Side-chain swaps in a nanobody against a UPF0102 protein

The target was the UPF0102 protein EYC71_09115 from Gammaproteobacteria: MQVMRSSGSLFENIALAHVKAQGLSLLERNFNCRFGEIDLILREGNVVVFLEVRYRKSQAFGGAMQSIGSHKRERLLKAASLFLQSRPEFARNACRFDVMAIAGSAQQPDINWQRNAFEAC

The starting binder was a nanobody: QVQLVETGGGLVQPGGSLKLSCAASGSSGSIINAGWYRQAPGKQRELVATMFSSSDTDSEDSVKGRFTISRDNAKNTVYLQMNSLKPEDTAVYYCNALIRGRGMAFYWGQGTQVTVSS

Backbone model:
Amino acid sequence: MQVMRSSGSLFENIALAHVKAQGLSLLERNFNCRFGEIDLILREGNVVVFLEVRYRKSQAFGGAMQSIGSHKRERLLKAASLFLQSRPEFARNACRFDVMAIAGSAQQPDINWQRNAFEAC
Amino acid sequence: QVQLVETGGGLVQPGGSLKLSCAASGSSGSIINAGWYRQAPGKQRELVATMFSSSDTDSEDSVKGRFTISRDNAKNTVYLQMNSLKPEDTAVYYCNALIRGRGMAFYWGQGTQVTVSS
Repeated sequence: MQVMRSSGSLFENIALAHVKAQGLSLLERNFNCRFGEIDLILREGNVVVFLEVRYRKSQAFGGAMQSIGSHKRERLLKAASLFLQSRPEFARNACRFDVMAIAGSAQQPDINWQRNAFEAC
Repeated sequence: QVQLVETGGGLVQPGGSLKLSCAASGSSGSIINAGWYRQAPGKQRELVATMFSSSDTDSEDSVKGRFTISRDNAKNTVYLQMNSLKPEDTAVYYCNALIRGRGMAFYWGQGTQVTVSS
């Protein structure tokens, strides 16, 4: 059975490959709860990384580099809190929230990885 | 090192009240999200209440209307006011918090026992 992939899934795969090349490992993908969702949950050493992947097919107004709005930030924090609460093995681990903005095409993606995106906001 | 320390547990009669406190020590950071969980003997740890902001809270249906979560950011302290206590509320109560300081980290407390006996 062949699975049809959306553009979002394709760019999430590109993001995952990119962060793996930088030494991060995957903990969970597409975590969903009643408060929100998190695209990628990763580990860098002892740090749990919550990564939001943003894609813009077009470079129209706003671009993929726009800051995360307050509503989306709240949903990410709620979802991350539930993930950590459900996984006591990550007690005492530091965590951070990153945004990876992807533009261009899947064949030639333009990747901008913003670490600690909430602190920058 | 940040530590969360629960206090305020104890033995109480059905219908009584307790106020649990959870103080964050060793931290100059801000509490971003906080919550309370409980674990009864032989059961899994379960959510009691969580607070995302002073006006955005969530709680388990079995405690809704009876338990209220709150915080004092100046004291880095989270509270759980428990009213109309029932024997079914007997458990070890744990607080948790996502704290932003030099970075973000999620912490659990050691737990405090609440026993409601008729």

Residues are numbered sequentially along each chain, not by an antibody scheme. Every structure, gain and loss described here was computed rather than measured.

The site comprised a target helix bearing L77, K78, S81, L84 and Q85, a loop bearing R34 and F35, and a strand running through C95 and F97. The binder's CDR1 and framework met the helix, CDR2 reached both helix and loop, and CDR3 lay along the strand and helix. Each variant was compared with the template, the best design up to that point.

The first swap was D58->L in CDR2, where the aspartate formed a salt bridge with target R34 and packed against F35. Introducing it gave a predicted improvement in binding, so it became the template. Leucine packed against target R34, while binder T50 gained a hydrogen bond to target Q85 and binder I32 lost contact with target L77. Nonpolar contact with the arginine's long side chain may have been worth more than an exposed charge pair.

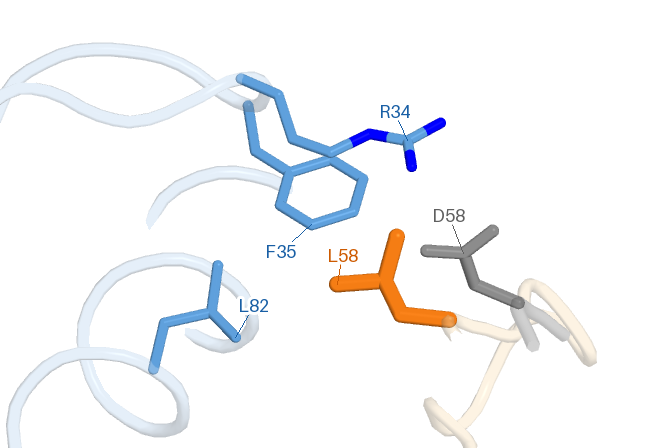
D58->L beside target R34, F35 and L82, with the old side chain gray, the new one orange and target residues blue. Only one of the repeated predictions is pictured each time, with dashes for its possible hydrogen bonds; a bond that most other predictions lack is treated as absent in the text.

M104->P replaced a CDR3 methionine that packed against target L77 and F97 and made a backbone hydrogen bond with C95. Modelling suggested that it severely hindered recognition of the target, and no reliable pose emerged. Proline lacks an amide hydrogen and restricts the backbone, so it probably disrupted pairing with the target strand.

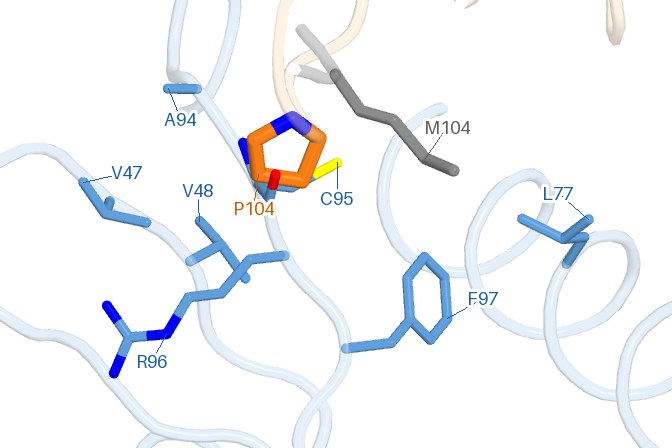
M104->P laid onto the template's pose, near target L77, C95 and F97.

R102->H/F106->W changed two CDR3 residues. The arginine only grazed target E119, while the phenylalanine packed against target L84 and Q85 and made backbone hydrogen bonds with R92 and N93. With both in place, the binder was predicted to underperform the template badly, and its placement was uncertain. Lost charge or added bulk could have been responsible.

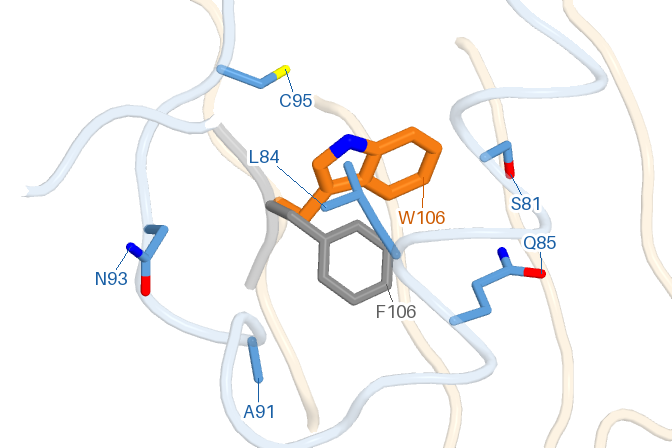
F106->W, from the R102->H/F106->W variant, near target S81, L84 and Q85.

S53->K/F106->W paired the same tryptophan with a swap at a CDR2 serine that scarcely reached target E74. The computed interaction was far weaker than the template's, with no dependable pose. The shared tryptophan was a natural suspect, but it was never tested alone.

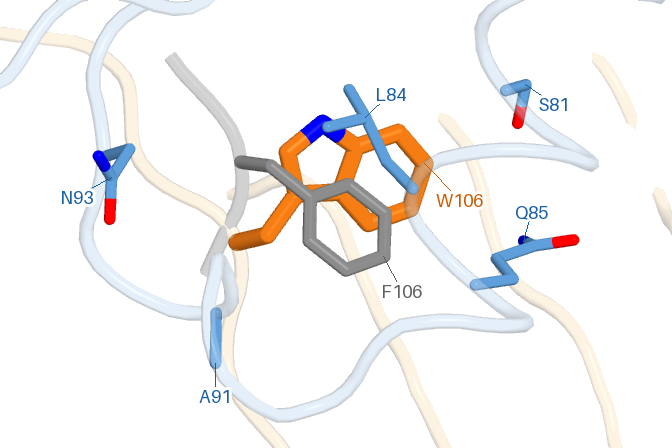
F106->W, from the S53->K/F106->W variant, near target L84, Q85 and N93.

S55->G removed a CDR2 side chain that had no consistent contact with the target. The predicted association was favored over the template's, and the swap was kept. Glycine made no steady contact either, and binder Y37 lost a hydrogen bond it had by then made to the backbone of target Q85. The contacts did not explain the gain, though glycine may have eased the loop's turn.

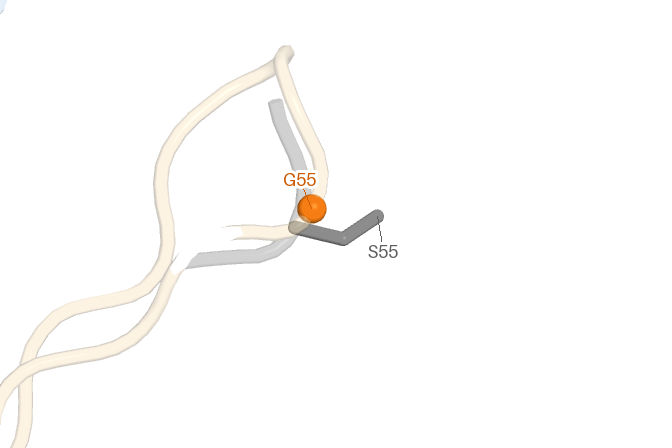
S55->G, with no target residue close enough to be drawn.

R102->S altered only the CDR3 arginine that brushed target E119. It was predicted to leave a much poorer binder, without a trustworthy pose. So slight a contact hardly accounted for this; the arginine may have supported the loop's shape or supplied longer-range attraction.

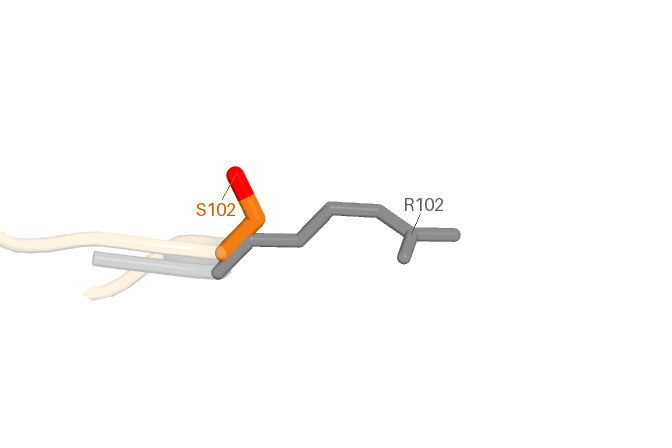
R102->S, with no target residue near enough to appear.

L58->D restored the original CDR2 aspartate where leucine now packed against target R34 and L82. The result was a steep decline in predicted binding. The salt bridge to target R34 and packing on F35 returned, and binder Y37 gained a hydrogen bond to target Q85, but position 58 no longer touched target L82. Again, nonpolar packing seemed to matter more here than charge pairing.

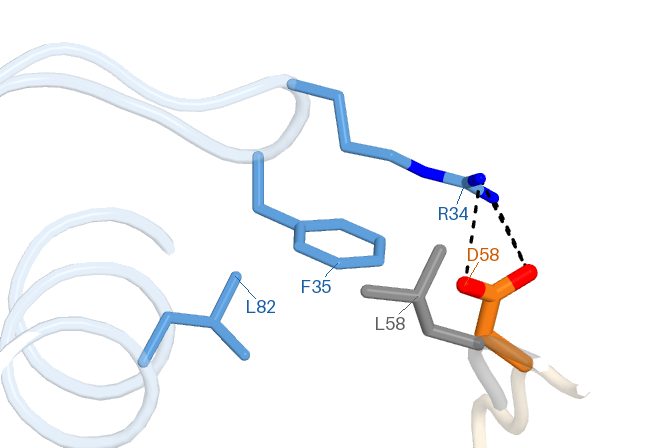
L58->D beside target R34, F35 and L82.

F52->E replaced a CDR2 ring that rested against target F35, K78 and L82. In the model this greatly impaired recognition, leaving no credible pose. Although glutamate might pair with a lysine, this largely nonpolar patch probably needed the ring's broad surface.

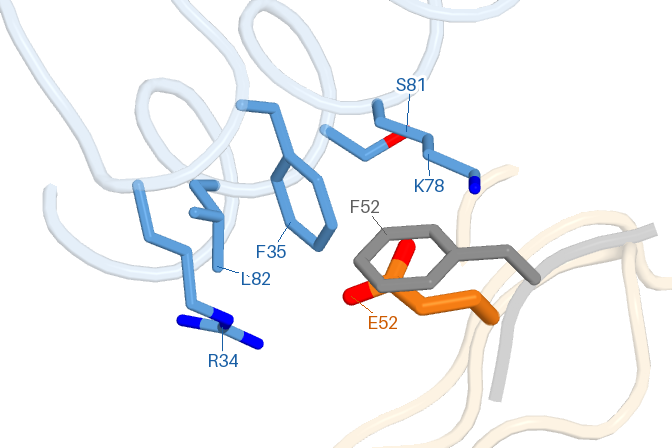
F52->E among target F35, K78 and L82.

L58->Y/R100->E changed the leucine lying against target R34 and L82, along with a CDR3 arginine that just reached target L77. This binder was expected to fall far short of the template and could not be placed with confidence. Tyrosine may have been too large, or the charge reversal unfavorable; the pair could not distinguish these.

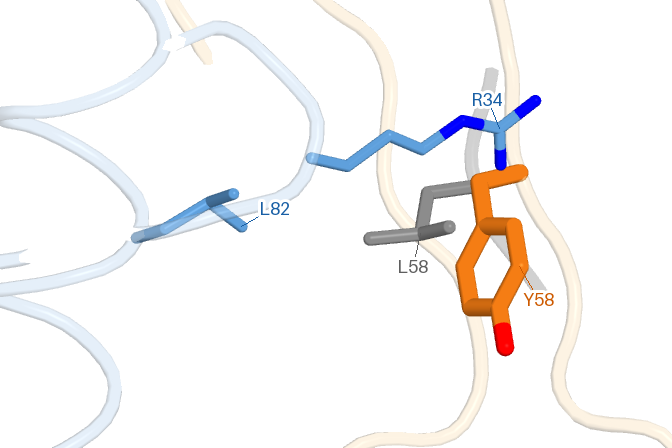
L58->Y laid onto the template's pose, beside target R34 and L82.

N33->L/G35->H altered CDR1. The asparagine hydrogen-bonded to the backbone of target L77 and to S81, against which it also packed, and the glycine lightly touched target Q85. The modelled interaction was much weaker than the template's, and the pose was unresolved. Leucine could not make those hydrogen bonds, and histidine may have crowded the helix, but neither effect was isolated.

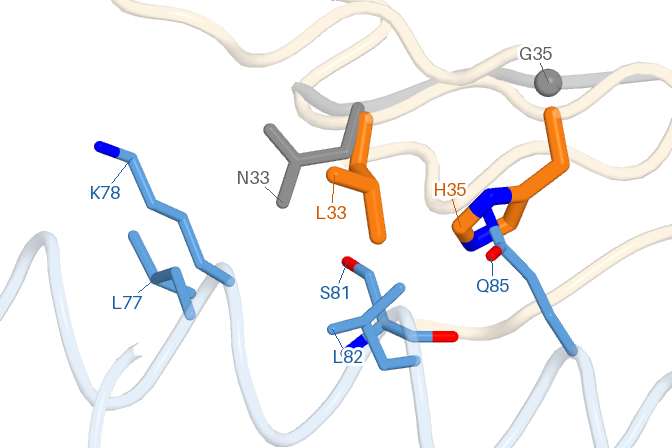
N33->L/G35->H laid onto the template's pose, near target L77, S81 and Q85.

T57->P changed a CDR2 threonine with no lasting target contact. Association was strongly disfavored in the prediction, which gave no convincing pose. No lost contact explained it, but proline may have distorted the backbone between binder D56 and L58, both of which touched the target.

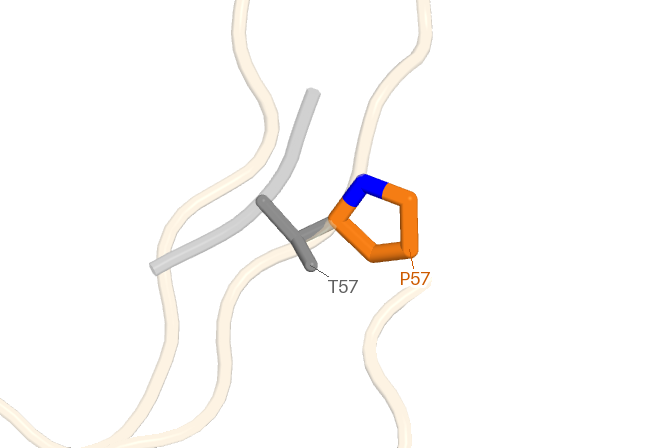
T57->P laid onto the template's pose, with no target residue close enough to show.

F106->Y added a hydroxyl to the CDR3 ring that lay against target L84 and Q85. It was predicted to make a far poorer binder, with no secure placement. The space around the ring probably had little tolerance for extra size or polarity.

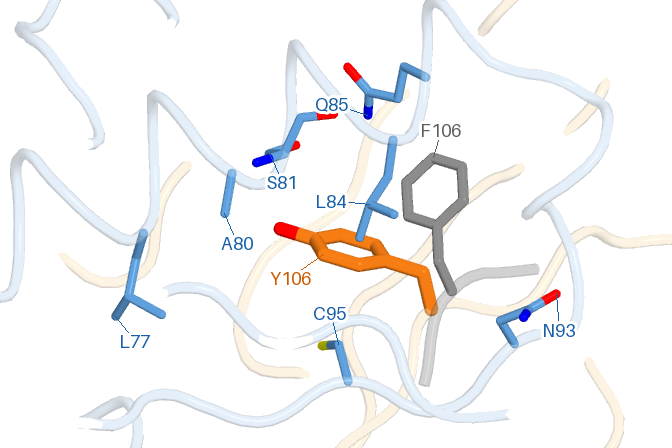
F106->Y near target S81, L84, Q85 and C95.

F106->D exchanged that same ring, with its contacts to target L84 and Q85, for a short acidic side chain. Predicted binding dropped sharply, and again no pose was reliable. Aspartate likely gave up the packing and put a charge in a nonpolar spot. Together, the variants at 106 suggested a close fit for phenylalanine.

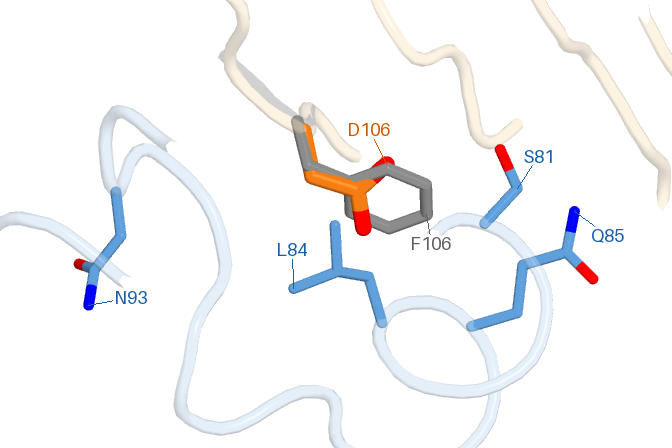
F106->D laid onto the template's pose, near target S81, L84 and Q85.

L58->I/M104->L made conservative swaps at the leucine touching target R34 and L82 and the methionine touching target L77, F97 and the backbone of C95. Modelling indicated enhanced recognition, and the pair entered the template. Isoleucine packed against target R34, F35 and L82. Leucine kept the backbone bond and packed against target C95 and F97, though no longer L77. Binder F106 gained packing on target F90 and lost its backbone bond to R92, while binder W108 gained one to target A91. A closer nonpolar fit was plausible, but neither swap could be credited alone.

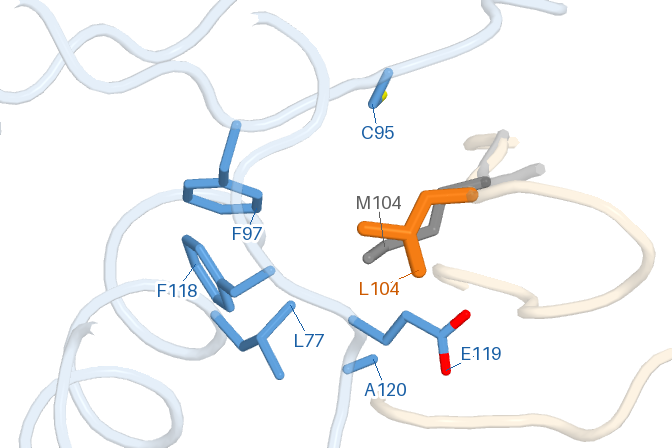
M104->L, from the L58->I/M104->L variant, near target L77, C95 and F97.

N33->F replaced the CDR1 asparagine that hydrogen-bonded to target L77 and S81. With it, the binder was predicted to do far worse than the template. The ring packed against target S81 and Q85, and binder I32 regained target L77, but both hydrogen bonds vanished. Binder F52 and I58 also lost target L82, and binder S54 lost a hydrogen bond to target K78. The ring probably removed a polar anchor and nudged CDR2 off the helix.

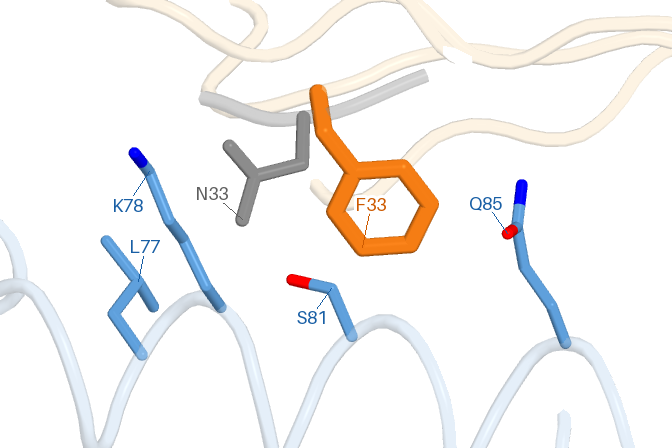
N33->F beside target L77, K78, S81 and Q85.

D56->H changed a CDR2 aspartate that formed a salt bridge with target K78. The computed interaction was weaker than the template's. Histidine packed against target F35 instead, which apparently did not repay the lost charge pair. Unlike the salt bridge at 58, this one seemed worth keeping.

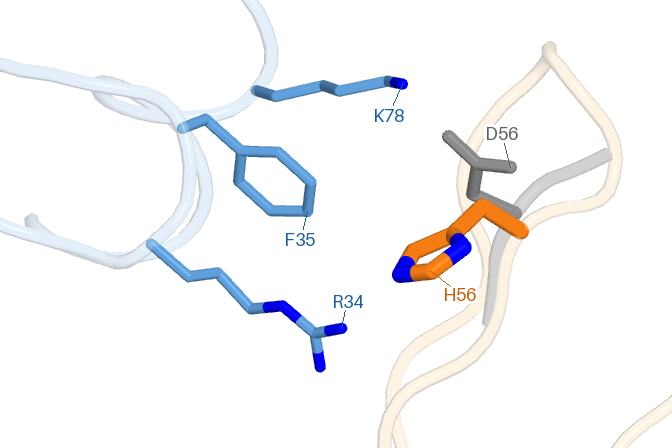
D56->H near target R34, F35 and K78.

The best design overall carried S55->G/D58->I/M104->L and was predicted, with a confidently modelled interface, to bind far better than the start: QVQLVETGGGLVQPGGSLKLSCAASGSSGSIINAGWYRQAPGKQRELVATMFSSGDTISEDSVKGRFTISRDNAKNTVYLQMNSLKPEDTAVYYCNALIRGRGLAFYWGQGTQVTVSS

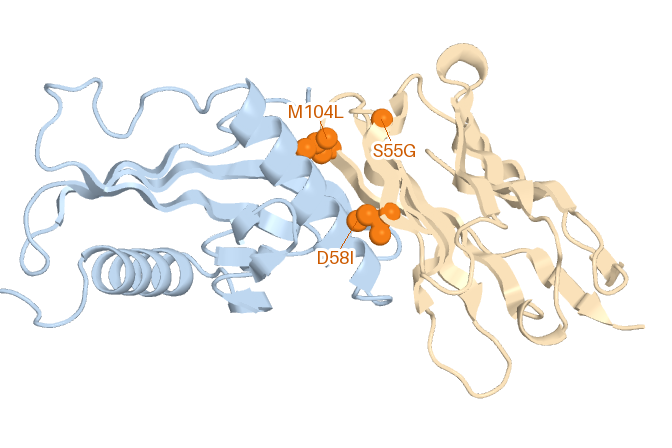
The final complex, with the target pale blue, the binder pale orange and side chains that differ from the start as orange spheres.

Against this target, the predictions favored nonpolar packing held in register by a few polar contacts. The target patch of R34, F35 and L82 suited an aromatic ring at binder 52 and leucine or isoleucine at 58. The target helix favored a small hydrogen-bonding side chain at binder 33 and an acid at 56 facing target K78. In the final model, target Q85 also hydrogen-bonded with binder T50 and N96 and packed against binder Y37 and W108. Along the target strand, the predictions favored methionine or leucine at binder 104, with its backbone free to pair with target C95, and phenylalanine at 106 against target L84 and Q85.

Away from direct packing, the predictions favored glycine at binder 55 and retaining arginine at 102. They disfavored proline at 57 or 104, acids at 52, 58 or 106, a bulky ring at 33, and even one added hydroxyl on the ring at 106.